# Binder mutations at the serine face of an acyl carrier protein

A serine in an Asp-Ser-Leu motif, the usual attachment point for an acyl carrier protein's phosphopantetheine arm, marked this site. The target was an actinomycete acyl carrier protein, and the binder an 88-residue minibinder. Nothing was tested at the bench: structures and effects on binding were all computed.

Target sequence: MDGNTIERRTDRLETLRGMIAAVLEIEPEELTDEGQFGEEYDADSLSAIEILSRIDKEFGVEIPTAEVERMDNLVHVYDIVAEYAHWDAR

Starting binder: SELIARIRRAVRKVKREVGDEDEEIEEIAEEILELADEEDPDLEEIIELIYELLYKLLREGFDGSPRMRRIIRSLASIIDEYRAMRRQ

Computed backbone of the complex, before any changes:
């Protein structure tokens, strides 16, 4: 992984952290990479759908709602968004 | 069932508030009501459609009124109740 790829991943991850933290009504610093949304931050199904909607608006990526069950921490959200947006293809 | 009755009530409220303003939302709402009226409703299929309904309501900006926000929260609570039932 070269320096430009690492920088883009970091920027994208931090954009997602801020977005998700806003939905969960916490500070970005409170949201760890692997912290479970439901267990640690009291996320519910509305939280999950709101995150999906903001991802669409921010990145122009429509992720199927079937993926909601896999979107349980920041890294998993990143991986799913990267898959549908084809970030890691180039 | 009691969950099916809650689903019907919430989805009918969506239909009343949205009306013909959005064709996709109307189609999803009608599909949910049709499935809910079956002799042995497939609750998992209905819940999948409720996820879609919520997503489209938020994407199309129908969450701007207090009444719609209450309906949206009701639909979300139905999903959460279903998920709690499935964890047993």

That serine, S45, lay on a mostly helical target surface, with nonpolar L46, I49, L52 and V68 among acidic D44, E50, D56, E62 and E69. The binder met it with helix 3 (including Y51, L54, Y55, L58 and R59) and helix 4 (including A76, I79, D80 and R83). Each variant was made by mutating the running best binder, initially the starting design.

## 1. L58P and A76V

This pair was predicted to impair binding severely. Binder L58 had rested against target I49 and E50, and A76 against target L46, but the variant could not be placed reliably. Proline may have distorted helix 3, or valine may have crowded the helix 4 contact.

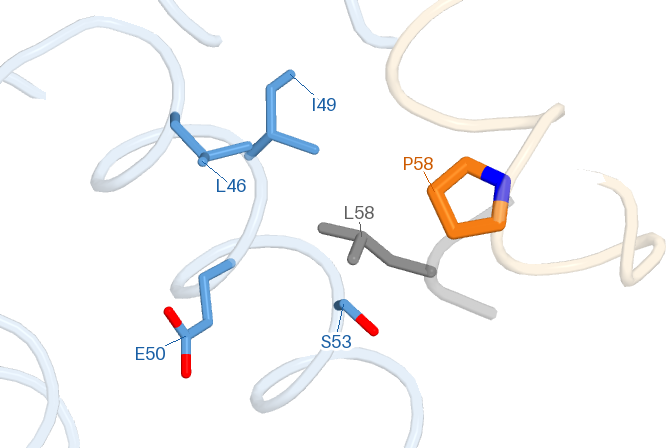
L58P near target L46, I49, E50 and S53, with the old side chain gray, the new one orange and target residues blue. Only one of the repeated predictions is pictured each time, with dashes for its possible hydrogen bonds; the text goes by what most predictions agree on, which may be fewer bonds.

## 2. Y51M and D80R

The variant was predicted to bind far worse. Methionine kept the tyrosine's contacts with target I49, T65 and V68 but lost its hydrogen bond to E69. On helix 4, R80 replaced a like-charge approach to target D44 with a salt bridge, yet gave up the aspartate's hydrogen bonds to the side chain and backbone of target S45. Binder R83 picked up a bond to that serine, apparently too little compensation.

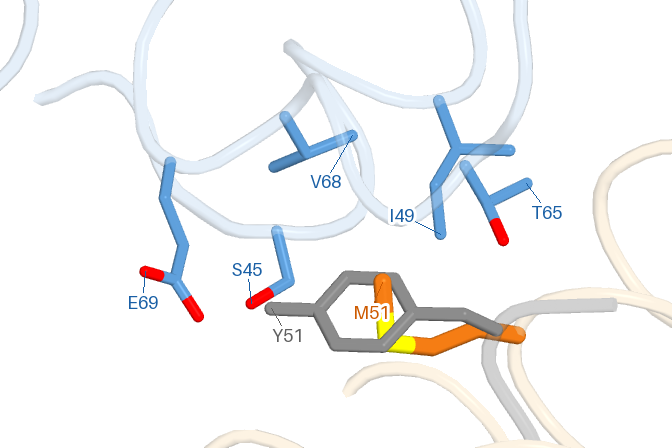
Y51M with target S45, I49, T65, V68 and E69.

## 3. Y51M and S77D

These mutations were predicted to improve binding, and both entered the running best. M51 again covered target I49, T65 and V68, while position 77 on helix 4 made no lasting target contact before or after. Binder R73 gained a salt bridge to target D44, R83 bonded to target S45, and R59 settled against target D56 while losing E62. Neither mutation could be credited alone, but the shared Y51M pointed to D80R as the previous variant's likely problem.

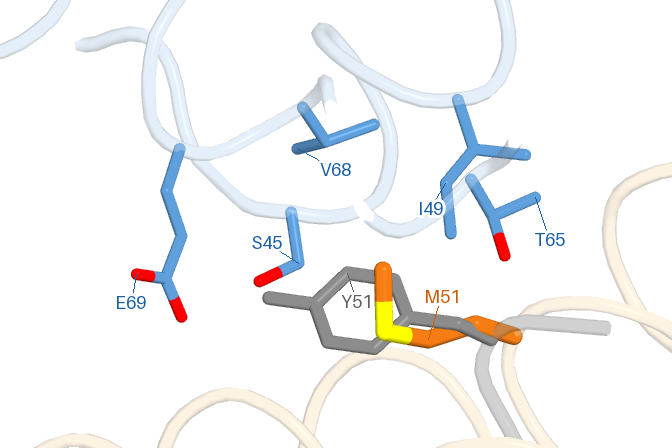
Y51M beside target S45, I49, T65, V68 and E69.

## 4. L54F, L58Q and R59Q

Together these were expected to hurt badly, and no dependable binding mode emerged. All lay on helix 3, where the leucines had covered target I49 and R59 had paired with target D56. Added bulk at 54, polarity at 58 and lost charge at 59 were all plausible causes.

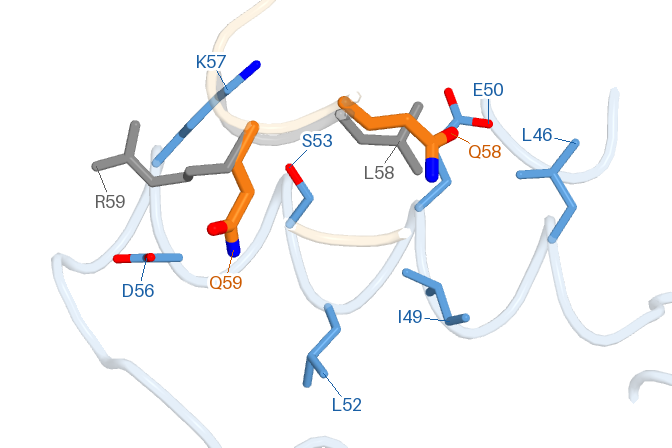
L58Q and R59Q, laid onto the earlier design's pose, near target I49, E50, S53 and D56.

## 5. E48M, E52R and D80V

A large loss of binding was predicted. On helix 3, M48 lost a marginal contact with target T65, while R52 drew closer to it. V80, unable to hydrogen-bond through its side chain, left target S45 and only grazed D44, and binder R73 came off target L46. Losing the serine bonds seemed the likeliest cause.

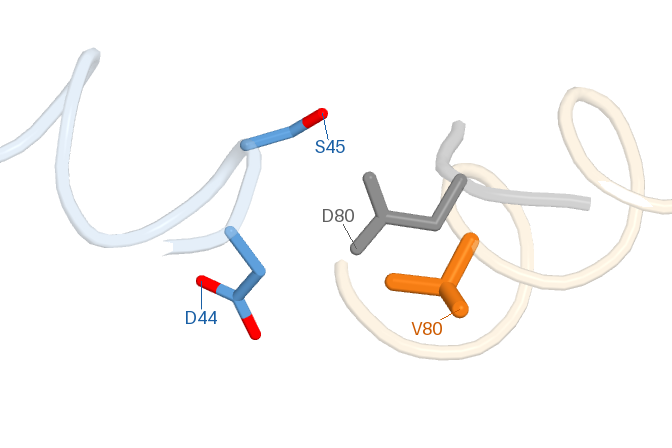
D80V with target D44 and S45.

## 6. E48D, L54E and L58I

This combination was predicted to be very damaging. Position 48 stayed at the fringe of target T65. E54 put a carboxylate against target L46 and I49, probably a costly place to shed water, and β-branched I58 only skimmed the I49 and E50 surface that leucine had covered. Binder I72 also lost target L46, and R83 lost target S45.

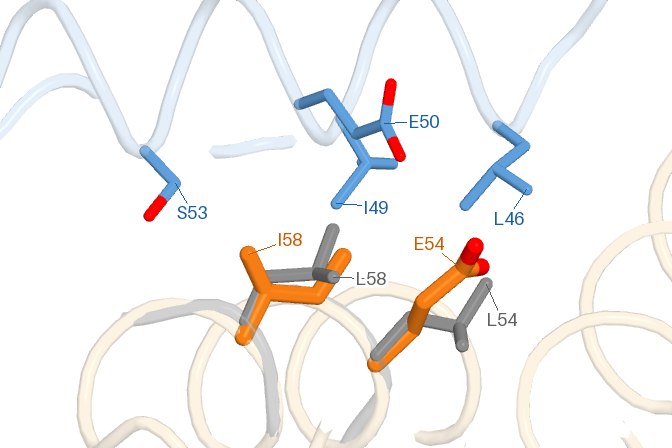
L58I and L54E against target L46, I49, E50 and S53.

## 7. E52Q and A76F

Binding was predicted to be much worse, with no trustworthy placement on the target. Binder E52 had only brushed target T65, whereas A76 sat directly against target L46. I suspected that a phenyl ring could not fit where a methyl group had been.

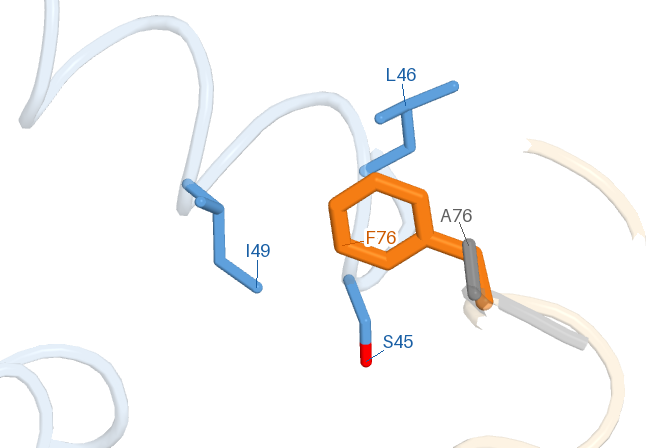
A76F, laid onto the earlier design's pose, with target S45, L46 and I49.

## 8. M51S, R73W and D80E

These changes were expected to hurt severely, and the modelled complex was again unreliable. They shortened the side chain covering target I49, T65 and V68, removed the charge paired with target D44, and lengthened the acid holding target S45. Any of these could have contributed.

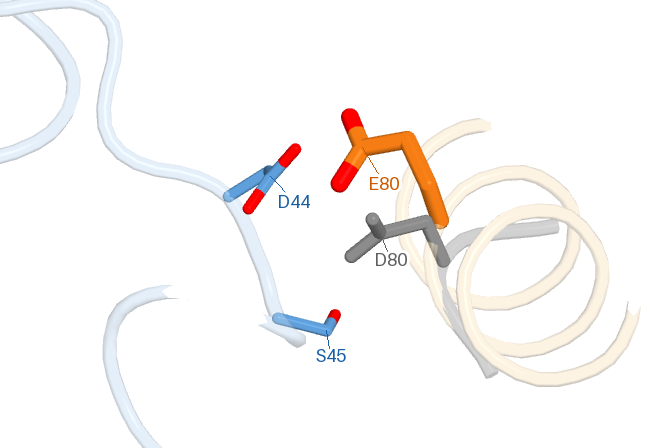
D80E near target D44 and S45.

## 9. E48D, R73E and D80S

The prediction was for far worse binding. D48 remained marginal at target T65. Reversing the charge at binder 73 removed both the salt bridge to target D44 and the contact with L46, while S80 scarcely reached target S45. Helix 4 thus seemed to lose its hold around the serine.

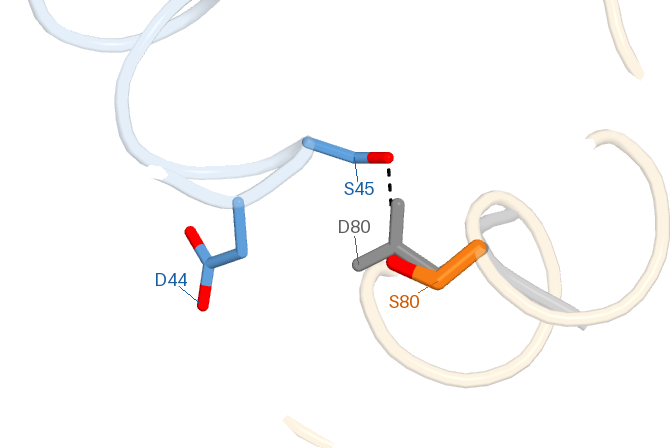
D80S beside target D44 and S45.

## 10. E52R and R83M

This pair was predicted to be tolerated, with binding about unchanged, and was not carried forward. Arginine at 52 grazed target T65 as glutamate had. M83 gave up the hydrogen bond to target S45 and lightly touched E69. Both positions looked permissive, which also made E52R an unlikely culprit in variant 5.

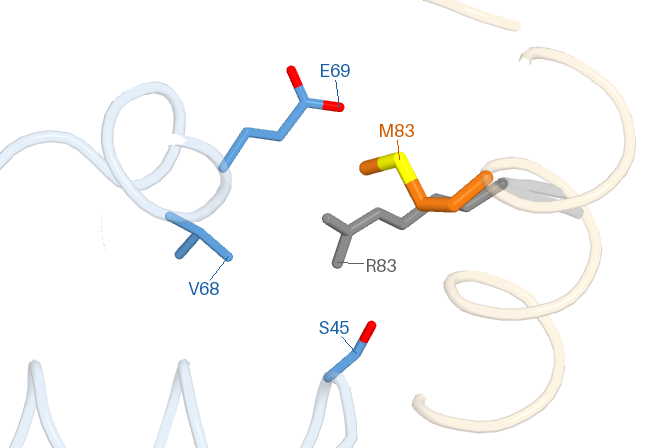
R83M with target S45, V68 and E69.

## 11. Y55H and R73I

The variant was predicted to bind worse. H55 kept the tyrosine's hydrogen bond to target D56 and its contacts with L52, S53 and T65, but no longer lay against D56. I73 lost the salt bridge to target D44 and mostly withdrew from L46, which binder I72 also left. Binder R59 regained a salt bridge to target E62, apparently without offsetting these losses.

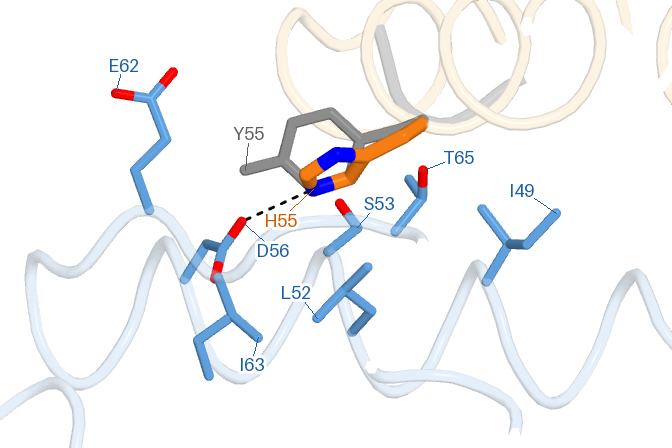
Y55H among target I49, L52, S53, D56, E62, I63 and T65.

## 12. A76V and D80E

Though conservative, these mutations were predicted to impair binding greatly. V76 still met target L46, and E80 retained the hydrogen bonds to target S45. However, binder I72 and R73 both lost L46, and R73 lost target D44. The larger side chains may have propped helix 4 away from the target, so serine bonds alone were not enough.

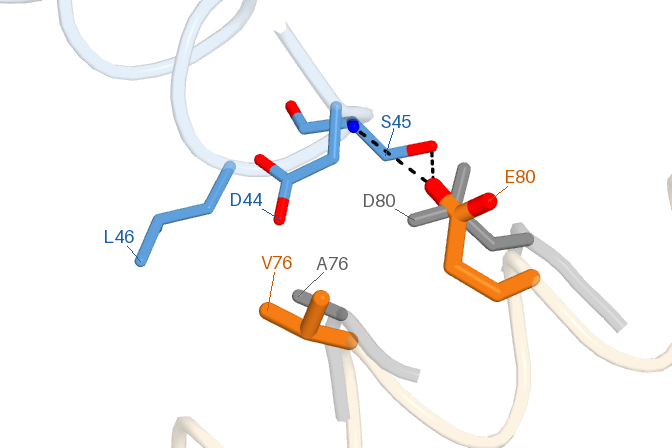
D80E and A76V with target D44, S45 and L46.

## 13. M51V, R59N and D80S

This set was predicted to be highly damaging. V51 kept target I49 and T65 but fell short of V68. N59 hydrogen-bonded to target S53 but lost the salt bridge to D56. S80 bonded to target S45 without engaging its backbone, and binder R83 let go of it. Each shorter residue preserved only part of its predecessor's role.

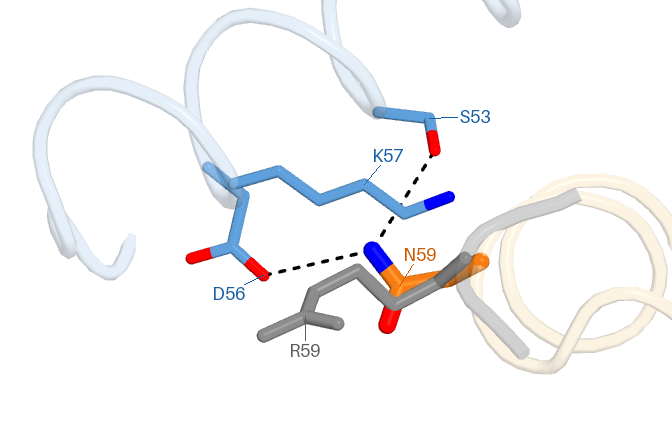
R59N near target S53, D56 and K57.

## 14. Y55R, L58F and R83K

These mutations were expected to hurt. R55 formed a salt bridge with target D56 and hydrogen bonds to T65 and the I63 backbone, F58 extended to target L46, and K83 kept the bond to target S45. Against that, position 55 left target S53, binder M51 lost target V68, and R59 lay less closely against D56. The new polar contacts may not have repaid the altered fit, but the contacts gave no clear explanation.

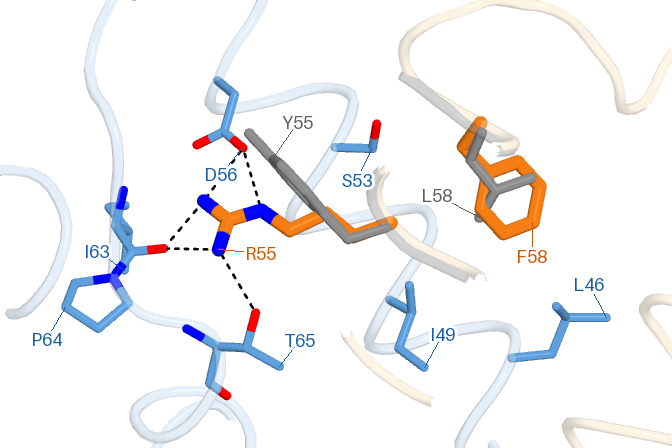
Y55R and L58F with target L46, I49, S53, D56, I63, P64 and T65.

## 15. M51E, A76Q and I79M

Much worse binding was predicted. Charged E51 largely withdrew from the target patch that methionine had covered. On helix 4, Q76 added hydrogen bonds to target D44 and S45, and M79 reached beyond S45 to I49. Yet binder D80 lost the serine's backbone and R73 lost target L46, again suggesting that extra bulk disturbed this helix.

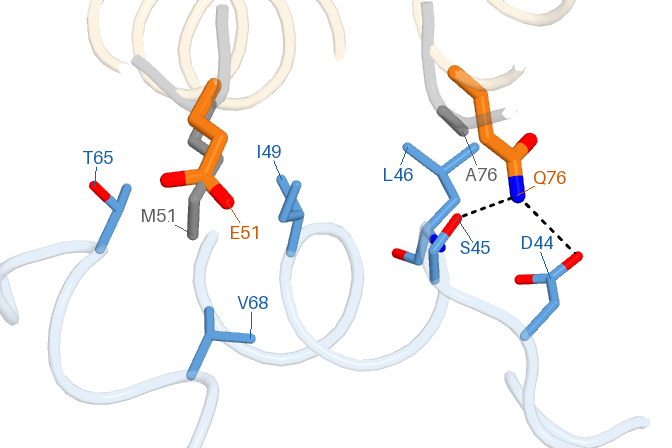
A76Q and M51E with target D44, S45, L46, I49, T65 and V68.

## 16. K13E, L33M and L54V

The combination was predicted to be advantageous and became the running best. Binder positions 13 and 33, on helices 1 and 2, stayed clear of the target, and V54 met target I49 as leucine had. The contacts did not explain the gain, and no mutation was tested alone.

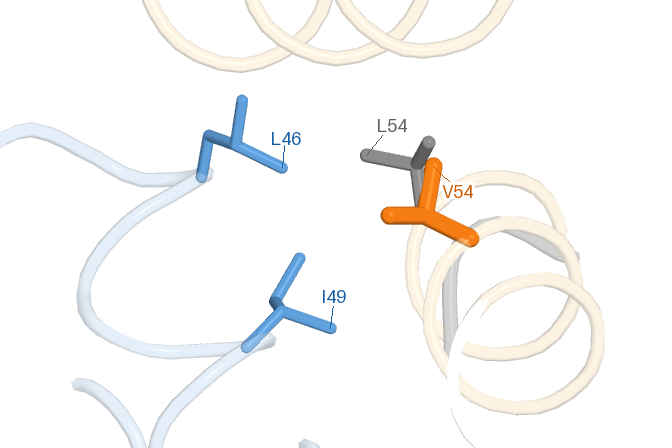
L54V beside target L46 and I49.

## The resulting design

Variant 16 was the best overall, carrying K13E, L33M, Y51M, L54V and S77D, and was predicted to bind better than the start. Its confidently modelled interface also included salt bridges from binder K56 to target E62 and from binder R86 to target E69.

Final binder: SELIARIRRAVREVKREVGDEDEEIEEIAEEIMELADEEDPDLEEIIELIMELVYKLLREGFDGSPRMRRIIRSLADIIDEYRAMRRQ

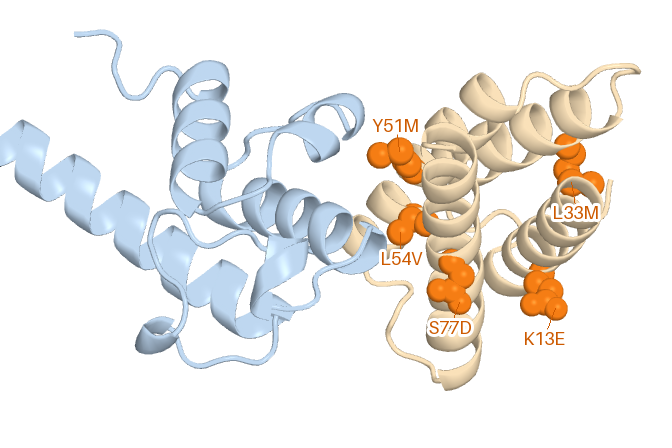
The final complex, with the target pale blue, the binder pale orange and side chains that differ from the start as orange spheres.

## What this target wanted

Because mutations always came in groups, these preferences were inferences. On binder helix 3, the predictions favored nonpolar cover for target I49: methionine at 51, long enough to reach V68, valine or leucine at 54, and leucine at 58. They also favored Y55 and R59 engaging target D56.

On helix 4, they favored aspartate at 80, bonded to the side chain and backbone of target S45 despite nearby D44, with I79 alongside. Alanine at 76 suited target L46, and arginine at 73 spanned D44 and L46. Every variant that changed 76 or 80 was predicted to bind far worse, whereas 52 and 83 accepted substitution.

The predictions argued against acids facing the nonpolar patch, proline in helix 3, bulk at 76, and trading a close fit for extra hydrogen bonds or salt bridges.